The starting design was a 123-residue nanobody set against ZnuC, the ATP-binding protein of a bacterial high-affinity zinc uptake system.

Target sequence: MPEGRRSPADRAEVVAELEHVCVDFGGDRVLDQVDLRIRRGDFLGVIGPNGAGKTTLLRVLLGLVRPTCGHVRLFGQELRRFRDWHRVGYVPQKAVAFETRFPATVLEVVLSGRAGRVGAGRRFGPHDRGAAEAALRTTGLWELRDRLVGRLSVGQQQRVFIARALANEPELLLLDEPTVGVDPEGEERFYGLLRHLNRERGTTVVLVSHDVTAVAREVSQLACLNRTLFFHGPPEEALRAGTVERLYGARNLVVAHRH

Starting nanobody: EVQLVESGGRLVRTGGSLRLSCAASGFTSRILLMGWFRQAPGKEREVVAAILVFDGRATHASFVKGRFTISRDNAKNTVYLQMNSLKPEDTAVYYCAANPFSLRLDEDEFVYWGQGTQVTVSS

Structure prediction before any mutation:
Amino acid sequence: MPEGRRSPADRAEVVAELEHVCVDFGGDRVLDQVDLRIRRGDFLGVIGPNGAGKTTLLRVLLGLVRPTCGHVRLFGQELRRFRDWHRVGYVPQKAVAFETRFPATVLEVVLSGRAGRVGAGRRFGPHDRGAAEAALRTTGLWELRDRLVGRLSVGQQQRVFIARALANEPELLLLDEPTVGVDPEGEERFYGLLRHLNRERGTTVVLVSHDVTAVAREVSQLACLNRTLFFHGPPEEALRAGTVERLYGARNLVVAHRH
Amino acid sequence: EVQLVESGGRLVRTGGSLRLSCAASGFTSRILLMGWFRQAPGKEREVVAAILVFDGRATHASFVKGRFTISRDNAKNTVYLQMNSLKPEDTAVYYCAANPFSLRLDEDEFVYWGQGTQVTVSS
Repeated sequence: MPEGRRSPADRAEVVAELEHVCVDFGGDRVLDQVDLRIRRGDFLGVIGPNGAGKTTLLRVLLGLVRPTCGHVRLFGQELRRFRDWHRVGYVPQKAVAFETRFPATVLEVVLSGRAGRVGAGRRFGPHDRGAAEAALRTTGLWELRDRLVGRLSVGQQQRVFIARALANEPELLLLDEPTVGVDPEGEERFYGLLRHLNRERGTTVVLVSHDVTAVAREVSQLACLNRTLFFHGPPEEALRAGTVERLYGARNLVVAHRH
Repeated sequence: EVQLVESGGRLVRTGGSLRLSCAASGFTSRILLMGWFRQAPGKEREVVAAILVFDGRATHASFVKGRFTISRDNAKNTVYLQMNSLKPEDTAVYYCAANPFSLRLDEDEFVYWGQGTQVTVSS
């Protein structure tokens, strides 16, 4: 897949779409007429300064924040009608605030990701346990499955929540600042995992981050956000055009939207 | 979507007991954590207790440990806060909240909120 070239991926199915999306909190516009199309197989990095609306963008896609204007679709369905949430995985920035608050094992947390596939009050069966095992092996955590999550390193805890998100075999994986607090070795292992999911398994990946250099090296598409989305395209194009410099002074930029 | 309705808040005397209830309805299969928060006048909202919906494991803030107990009725999608040995400083609006995606107890990770129920503890 030539990430720096126009390719058959430009014709791929749109799995997530924002059309003219606005979000307001307490009179402050956090997202302003954002247009974004995420295509199957994309590895998209969303970058921008703190307060740019990056987490809000993910929360809109997750149905957790209702836009004040515009429309959102997942897999061709309007978001308010969408029910197939097992197709979408989410990894929050910090999954556990206190290591000892919930004495849950790695396996228990990962298996809980299957709750949406089993009805309320029903038990997990062999298929659910098999999916949890596969997710733990994919993330390199199977041997730690009986350890308490609170006793793991930050990078290991992050991989637990990735495994939880993977337990439903999602088609779209959303990650919010996933390398904060992770050392360089853990960060490289994390990106290796995302490359595997995207390139070998075809998972569509959306990564929100402030680390432009690391993200640009890894992704097939870059989106530059500061309340408006003023660039969307190959990362080498963003870097050559000086777009990253403008991002930090982008308060007056018109939205730049590229397919 | 998910709706949360609290009940049970009232005036009680110091040393008294009270049970709050939170009924969850709608698309509740997305919920990972449910919790109780409180906000006293002029103070920031703070977590009181939280419960993992999947299996009922719970945590409690240190300032209520031994006095308050969060619990869940799996069959009714209802979460309770049993409040014993009440003190005037427990006076607050108590909110039920739900977190669909993480074990974090930060207020901004809880997406669904009830309207709150007032608890007043008199001397």

Every structure and binding effect described here was predicted by computation, and none was measured.

All three binding loops met the target. In CDR1, Phe27 lay on target Arg83 and Leu32 on target Arg164, while Arg30 reached target Leu62 and Trp85. Binder Leu33, Leu52, Thr59 and Leu103 gathered around target Phe102. In CDR2, Phe54 rested on target Ser112, and Arg57 formed a salt bridge with target Glu108. In CDR3, Phe101 covered target Leu64 and Tyr90, and Arg104 ran along the target loop from Lys94 to Val96.

## Design 1: Ala58Ser/Val111Thr

The Ala58Ser/Val111Thr variant was predicted to bind about as well as the starting design, which remained the parent sequence, the best so far and the base for further mutations. Binder residue 58 only grazed target Phe102 as either alanine or serine. Thr111, similar in shape to valine, kept the contact with target Leu64. Elsewhere, binder Leu103 lost touch with target Phe161.

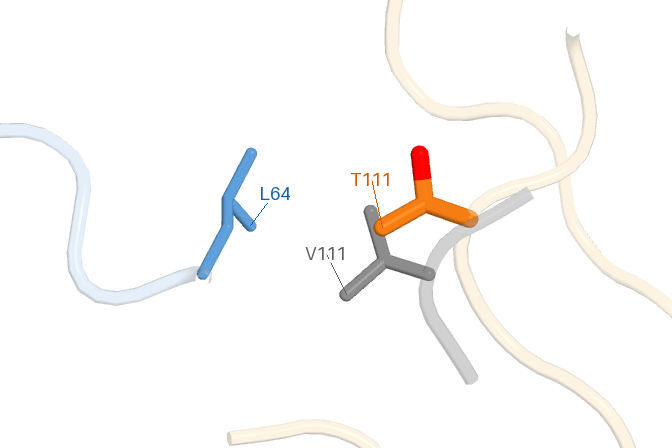
Val111Thr beside target Leu64, with the old side chain gray, the new one orange and target residues blue. These views use one predicted model apiece and draw its polar contacts as dashes; a bond that most other predictions lack is treated as absent in the text.

## Design 2: Phe101Glu

Once Phe101Glu was in the sequence, predicted affinity was lower, and the mutation was dropped. The phenylalanine ring had lain against target Leu64 and Tyr90. A charged carboxylate probably suits that greasy surface poorly, although the variant could not be placed reliably, so its contacts are unknown.

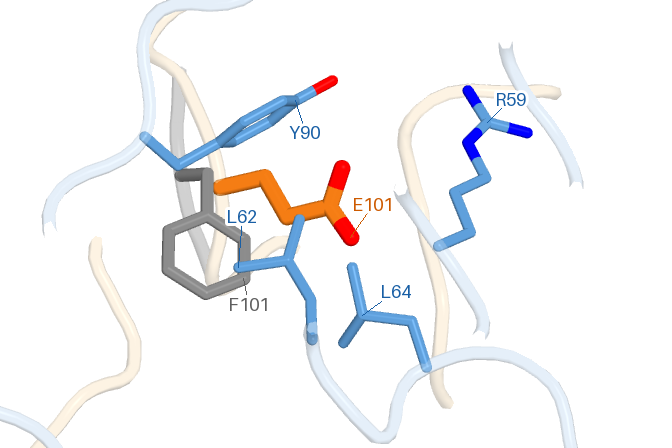
Phe101Glu laid onto the parent's pose, near target Arg59, Leu62, Leu64 and Tyr90.

## Design 3: Arg30Trp/Ala50Met

Arg30Trp/Ala50Met: no real change in predicted binding. Trp30 gave up arginine's hydrogen bond to the target Leu62 backbone, but lay against target Leu62 and Trp85 and bonded through its own backbone to target Arg164. Met50 pressed on target Phe102, which alanine had only brushed. Gains and losses may have cancelled, and the parent sequence stayed.

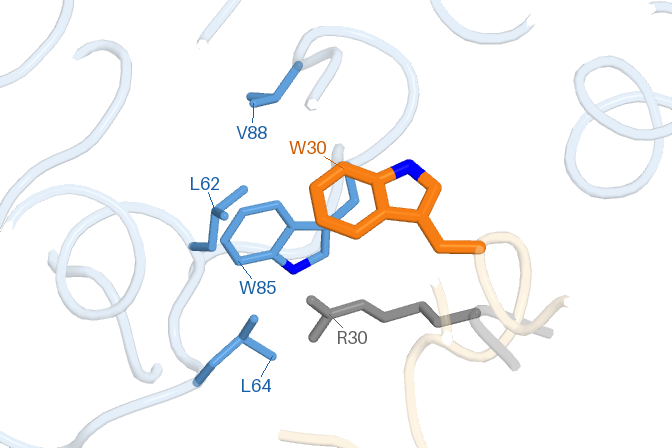
Arg30Trp among target Leu62, Leu64, Trp85 and Val88.

## Design 4: Pro100Leu/Ser102Thr

For Pro100Leu/Ser102Thr, the computed verdict was beneficial, and it became the parent sequence. In CDR3, Pro100 had made no consistent contact, whereas leucine lightly touched target Leu64 and Arg164. Ser102 had rested on target Ala95, and threonine lay on target Pro92 instead. Its extra methyl group may have improved the fit, or removing proline may have relaxed the loop. Neither mutation was tried alone.

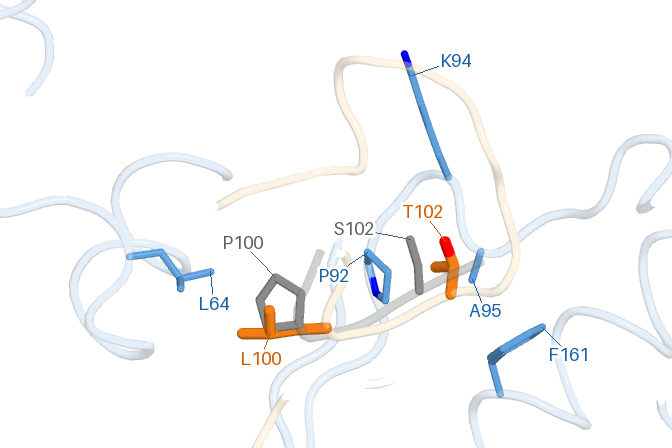
Pro100Leu and Ser102Thr with target Leu64, Pro92, Lys94, Ala95 and Phe161.

## Design 5: Phe54Tyr

The Phe54Tyr variant was expected to bind about as tightly as the parent sequence and was not kept. Tyrosine preserved the ring's contacts with target Ser112 and Phe124 and also reached target Ala115. There was apparently room for the hydroxyl, but little to gain from it.

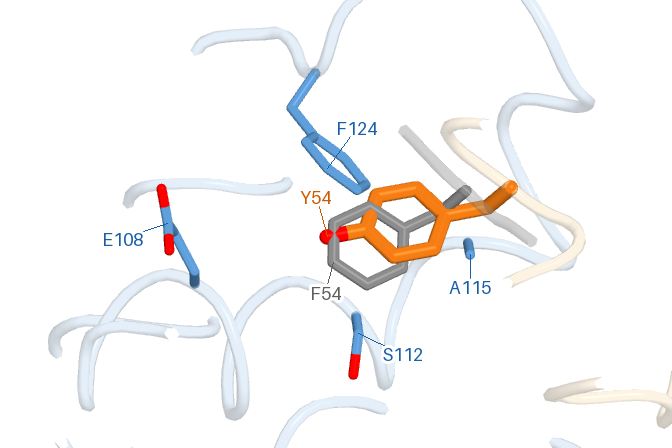
Phe54Tyr beside target Glu108, Ser112, Ala115 and Phe124.

## Design 6: Arg30Phe/Val111Thr

With Arg30Phe/Val111Thr in place, modelled affinity was far lower, and the pair was discarded. Phe30 lay on target Leu62 and Trp85 without arginine's hydrogen bond, and Thr111 no longer held target Leu64. The whole nanobody shifted: its Phe27, Thr102 and Arg104 lost their packing against target Arg83, Pro92 and Lys94, respectively. New contacts from binder Glu1 to target Gly63 and binder Leu100 to target Leu64 evidently did not compensate.

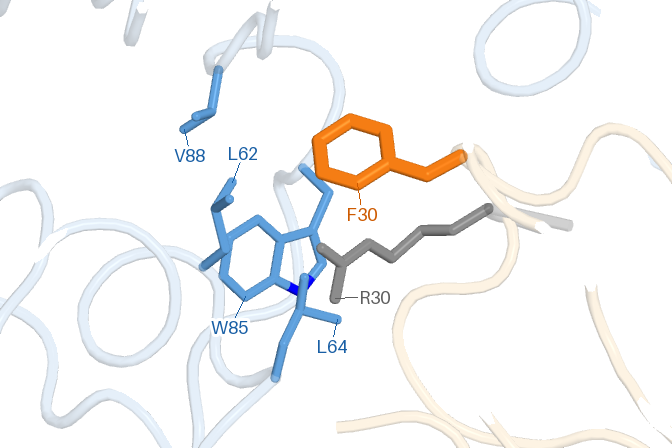
Arg30Phe among target Leu62, Leu64, Trp85 and Val88.

## Design 7: Phe54Ser

Phe54Ser: a better predicted binder, and the new parent sequence. Serine still touched target Ser112 and Phe124, so those contacts needed no ring. Binder Asp55 now met target Glu108 and binder Thr102 reached target Ala95, although binder Arg57 lost its hydrogen bond to target Pro103 and binder Ala50 eased off target Phe102. The smaller side chain may have let CDR2 settle more comfortably against the target helix.

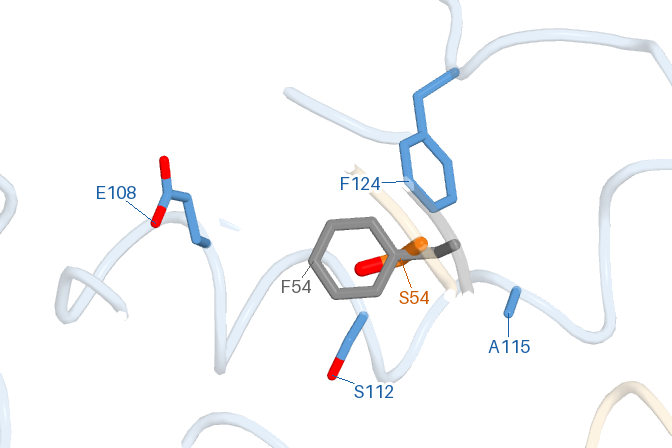
Phe54Ser beside target Glu108, Ser112, Ala115 and Phe124.

## Design 8: Ser54Val/Asp55Ser

The prediction for Ser54Val/Asp55Ser came out favorable, and both mutations were carried forward. Val54 kept serine's contacts and added target Glu108. Asp55 had held a negative charge close to that same glutamate, whereas Ser55 touched it without one. Binder Arg57 also regained its bond to the target Pro103 backbone. Relief of charge repulsion is a plausible explanation, though valine's share cannot be separated.

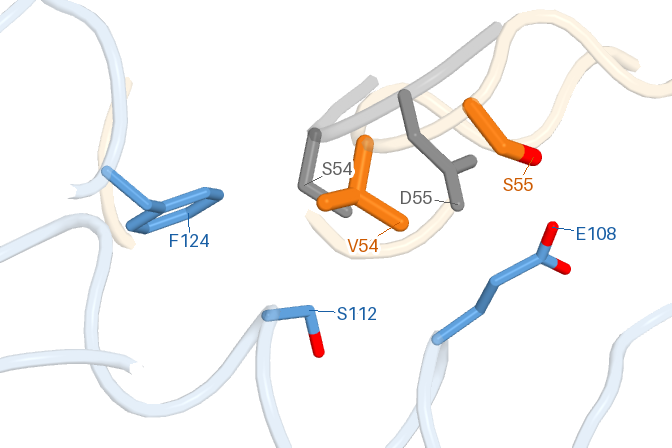
Ser54Val and Asp55Ser with target Glu108, Ser112 and Phe124.

## Design 9: Leu100Trp/Asp108Tyr

The Leu100Trp/Asp108Tyr variant was predicted to bind less tightly than the parent sequence and was set aside. Trp100 kept leucine's backbone hydrogen bond to target Arg164 and added packing against target Leu64. Binder residue 108 only skimmed target Arg59 before and after. Binder Arg104 lost target Val96, but otherwise the contacts do little to explain the decline.

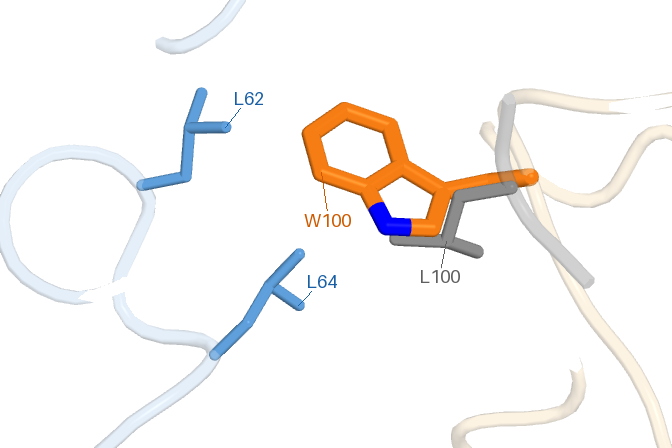
Leu100Trp next to target Leu62 and Leu64.

## Design 10: Ser29Ile/Leu105His

After Ser29Ile/Leu105His went in, computed affinity was essentially unchanged, so the parent sequence stood. Binder residue 29 moved from target Ala115 to Trp85, while its neighbor Arg30 left that tryptophan for target Gly113 and Ala115. This near exchange of partners may have balanced out. Leu105 had rested on target Thr100, whereas histidine only brushed target Phe102.

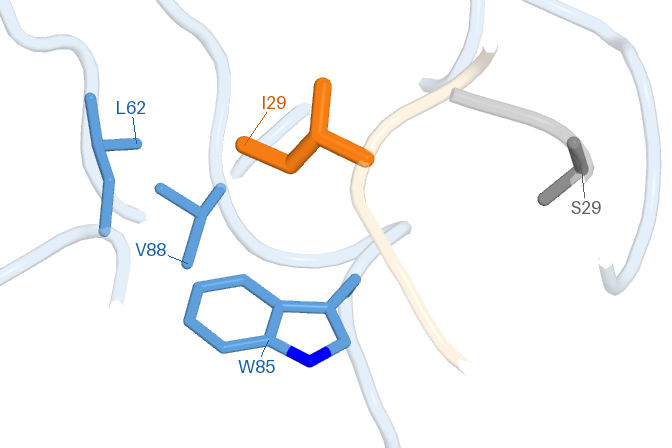
Ser29Ile near target Leu62, Trp85 and Val88, with the old binder laid onto the new pose.

## Design 11: Leu33Ile/Phe101Asn

Leu33Ile/Phe101Asn: much the same predicted binding, and neither mutation was retained. Ile33 preserved the hydrophobic contact with target Phe102. Asn101 kept target Tyr90 but lost Leu64, and binder Leu105 replaced Leu103 against target Phe102. In this setting, at least, position 101 could do without an aromatic ring.

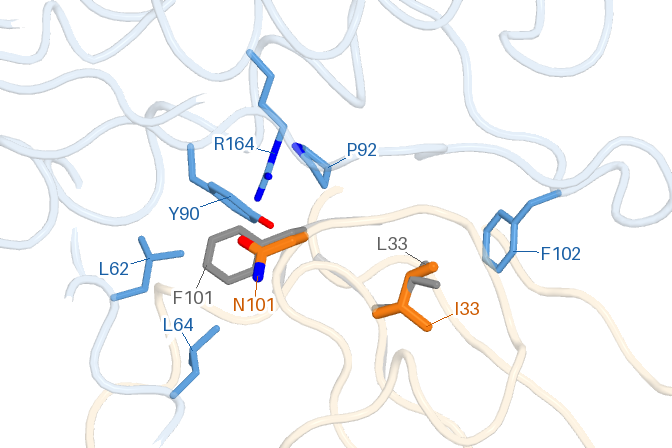
Leu33Ile and Phe101Asn with target Leu62, Leu64, Tyr90, Pro92, Phe102 and Arg164.

## Design 12: Leu33Asp/Phe101Val

For Leu33Asp/Phe101Val, the computed verdict was strongly detrimental, leaving the parent sequence in place. Val101 held target Tyr90, lost Leu64 and made a backbone hydrogen bond to target Arg164. Asp33 still met target Phe102, while binder Leu52 and Val54 came away from target Glu108. Stripping water from a carboxylate to set it against a phenyl ring is costly, which makes Asp33 the likelier cause, though it was not tested alone.

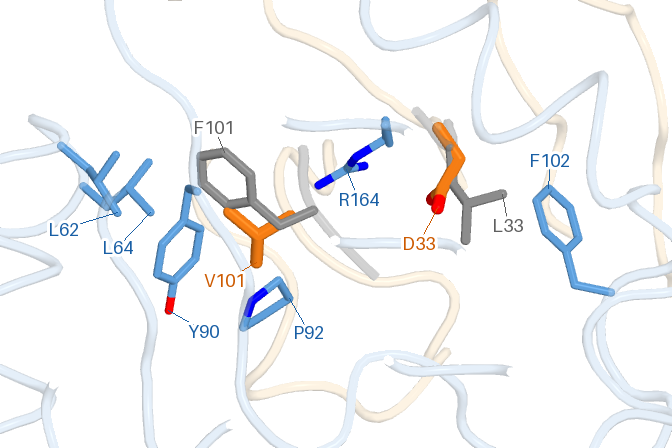
Leu33Asp and Phe101Val with target Leu62, Leu64, Tyr90, Pro92, Phe102 and Arg164.

## Design 13: Arg30Phe

The Arg30Phe variant was expected to bind about as well as the parent sequence and was not adopted. Like arginine, Phe30 lay on target Trp85, and its backbone gained a hydrogen bond to target Arg164. The large loss in design 6 therefore probably depended on the accompanying Val111Thr or on that earlier parent.

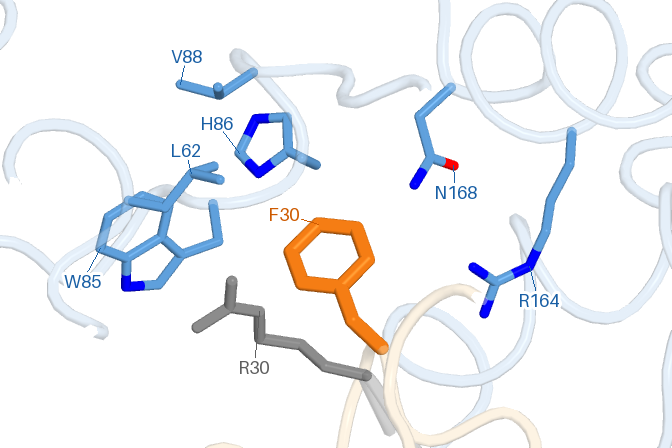
Arg30Phe among target Leu62, Trp85, His86, Val88, Arg164 and Asn168.

## Design 14: Ser29Gly/Val54Ser

Once Ser29Gly/Val54Ser was in the sequence, predicted affinity was higher, and both mutations were kept. Ser29 had rested on target Ala115, whereas Gly29 made a main-chain hydrogen bond with the backbone of target Gly116, perhaps helped by glycine's flexibility. Ser54 gave up valine's contact with target Glu108 but retained target Ser112 and Phe124. Either mutation, or both, could have supplied the gain.

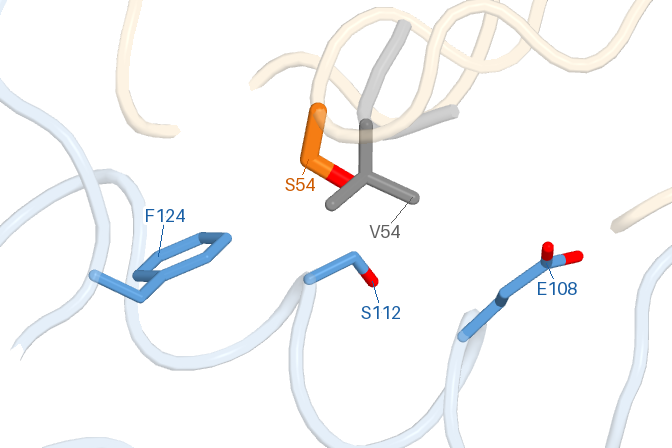
Val54Ser beside target Glu108, Ser112 and Phe124.

## The final design and what ZnuC favors

Design 14 was the best overall, predicted to bind far better than the start, from which it differed by Ser29Gly/Phe54Ser/Asp55Ser/Pro100Leu/Ser102Thr. Its interface was modelled with confidence.

Final nanobody: EVQLVESGGRLVRTGGSLRLSCAASGFTGRILLMGWFRQAPGKEREVVAAILVSSGRATHASFVKGRFTISRDNAKNTVYLQMNSLKPEDTAVYYCAANLFTLRLDEDEFVYWGQGTQVTVSS

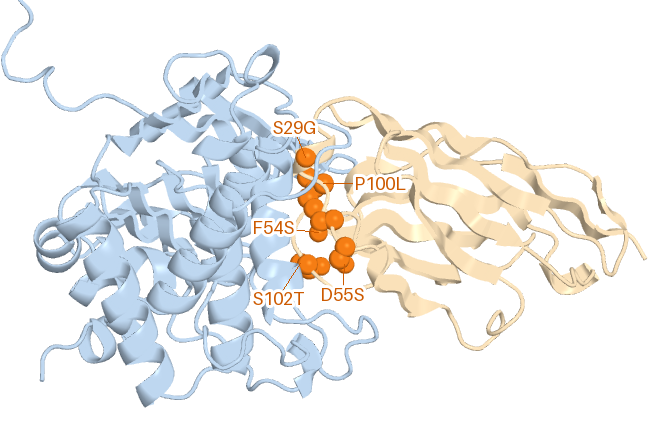
The final complex, with the target pale blue, the binder pale orange and side chains that differ from the start as orange spheres.

The predictions favor a largely hydrophobic collar around target Phe102, built from binder Leu33, Ala50, Leu52, Thr59 and Leu103, with isoleucine also tolerated at 33. Facing the target helix that bears Glu108 and Ser112, they favor small neutral residues at binder positions 54 and 55, alongside the Arg57 salt bridge.

In CDR3, they favor Leu100 and Thr102 as a pair, flanking an uncharged residue 101 on target Tyr90, with Arg104 following the target loop from Lys94 to Ala97. In CDR1, the best design used glycine at 29, and either arginine or an aromatic residue at 30 could cover target Trp85.

The main thing to avoid appears to be negative charge at binder positions 33, 55 and 101, where it faces hydrophobic surface or another acid. The predictions also argue against the combinations Leu100Trp/Asp108Tyr and, especially, Arg30Phe/Val111Thr.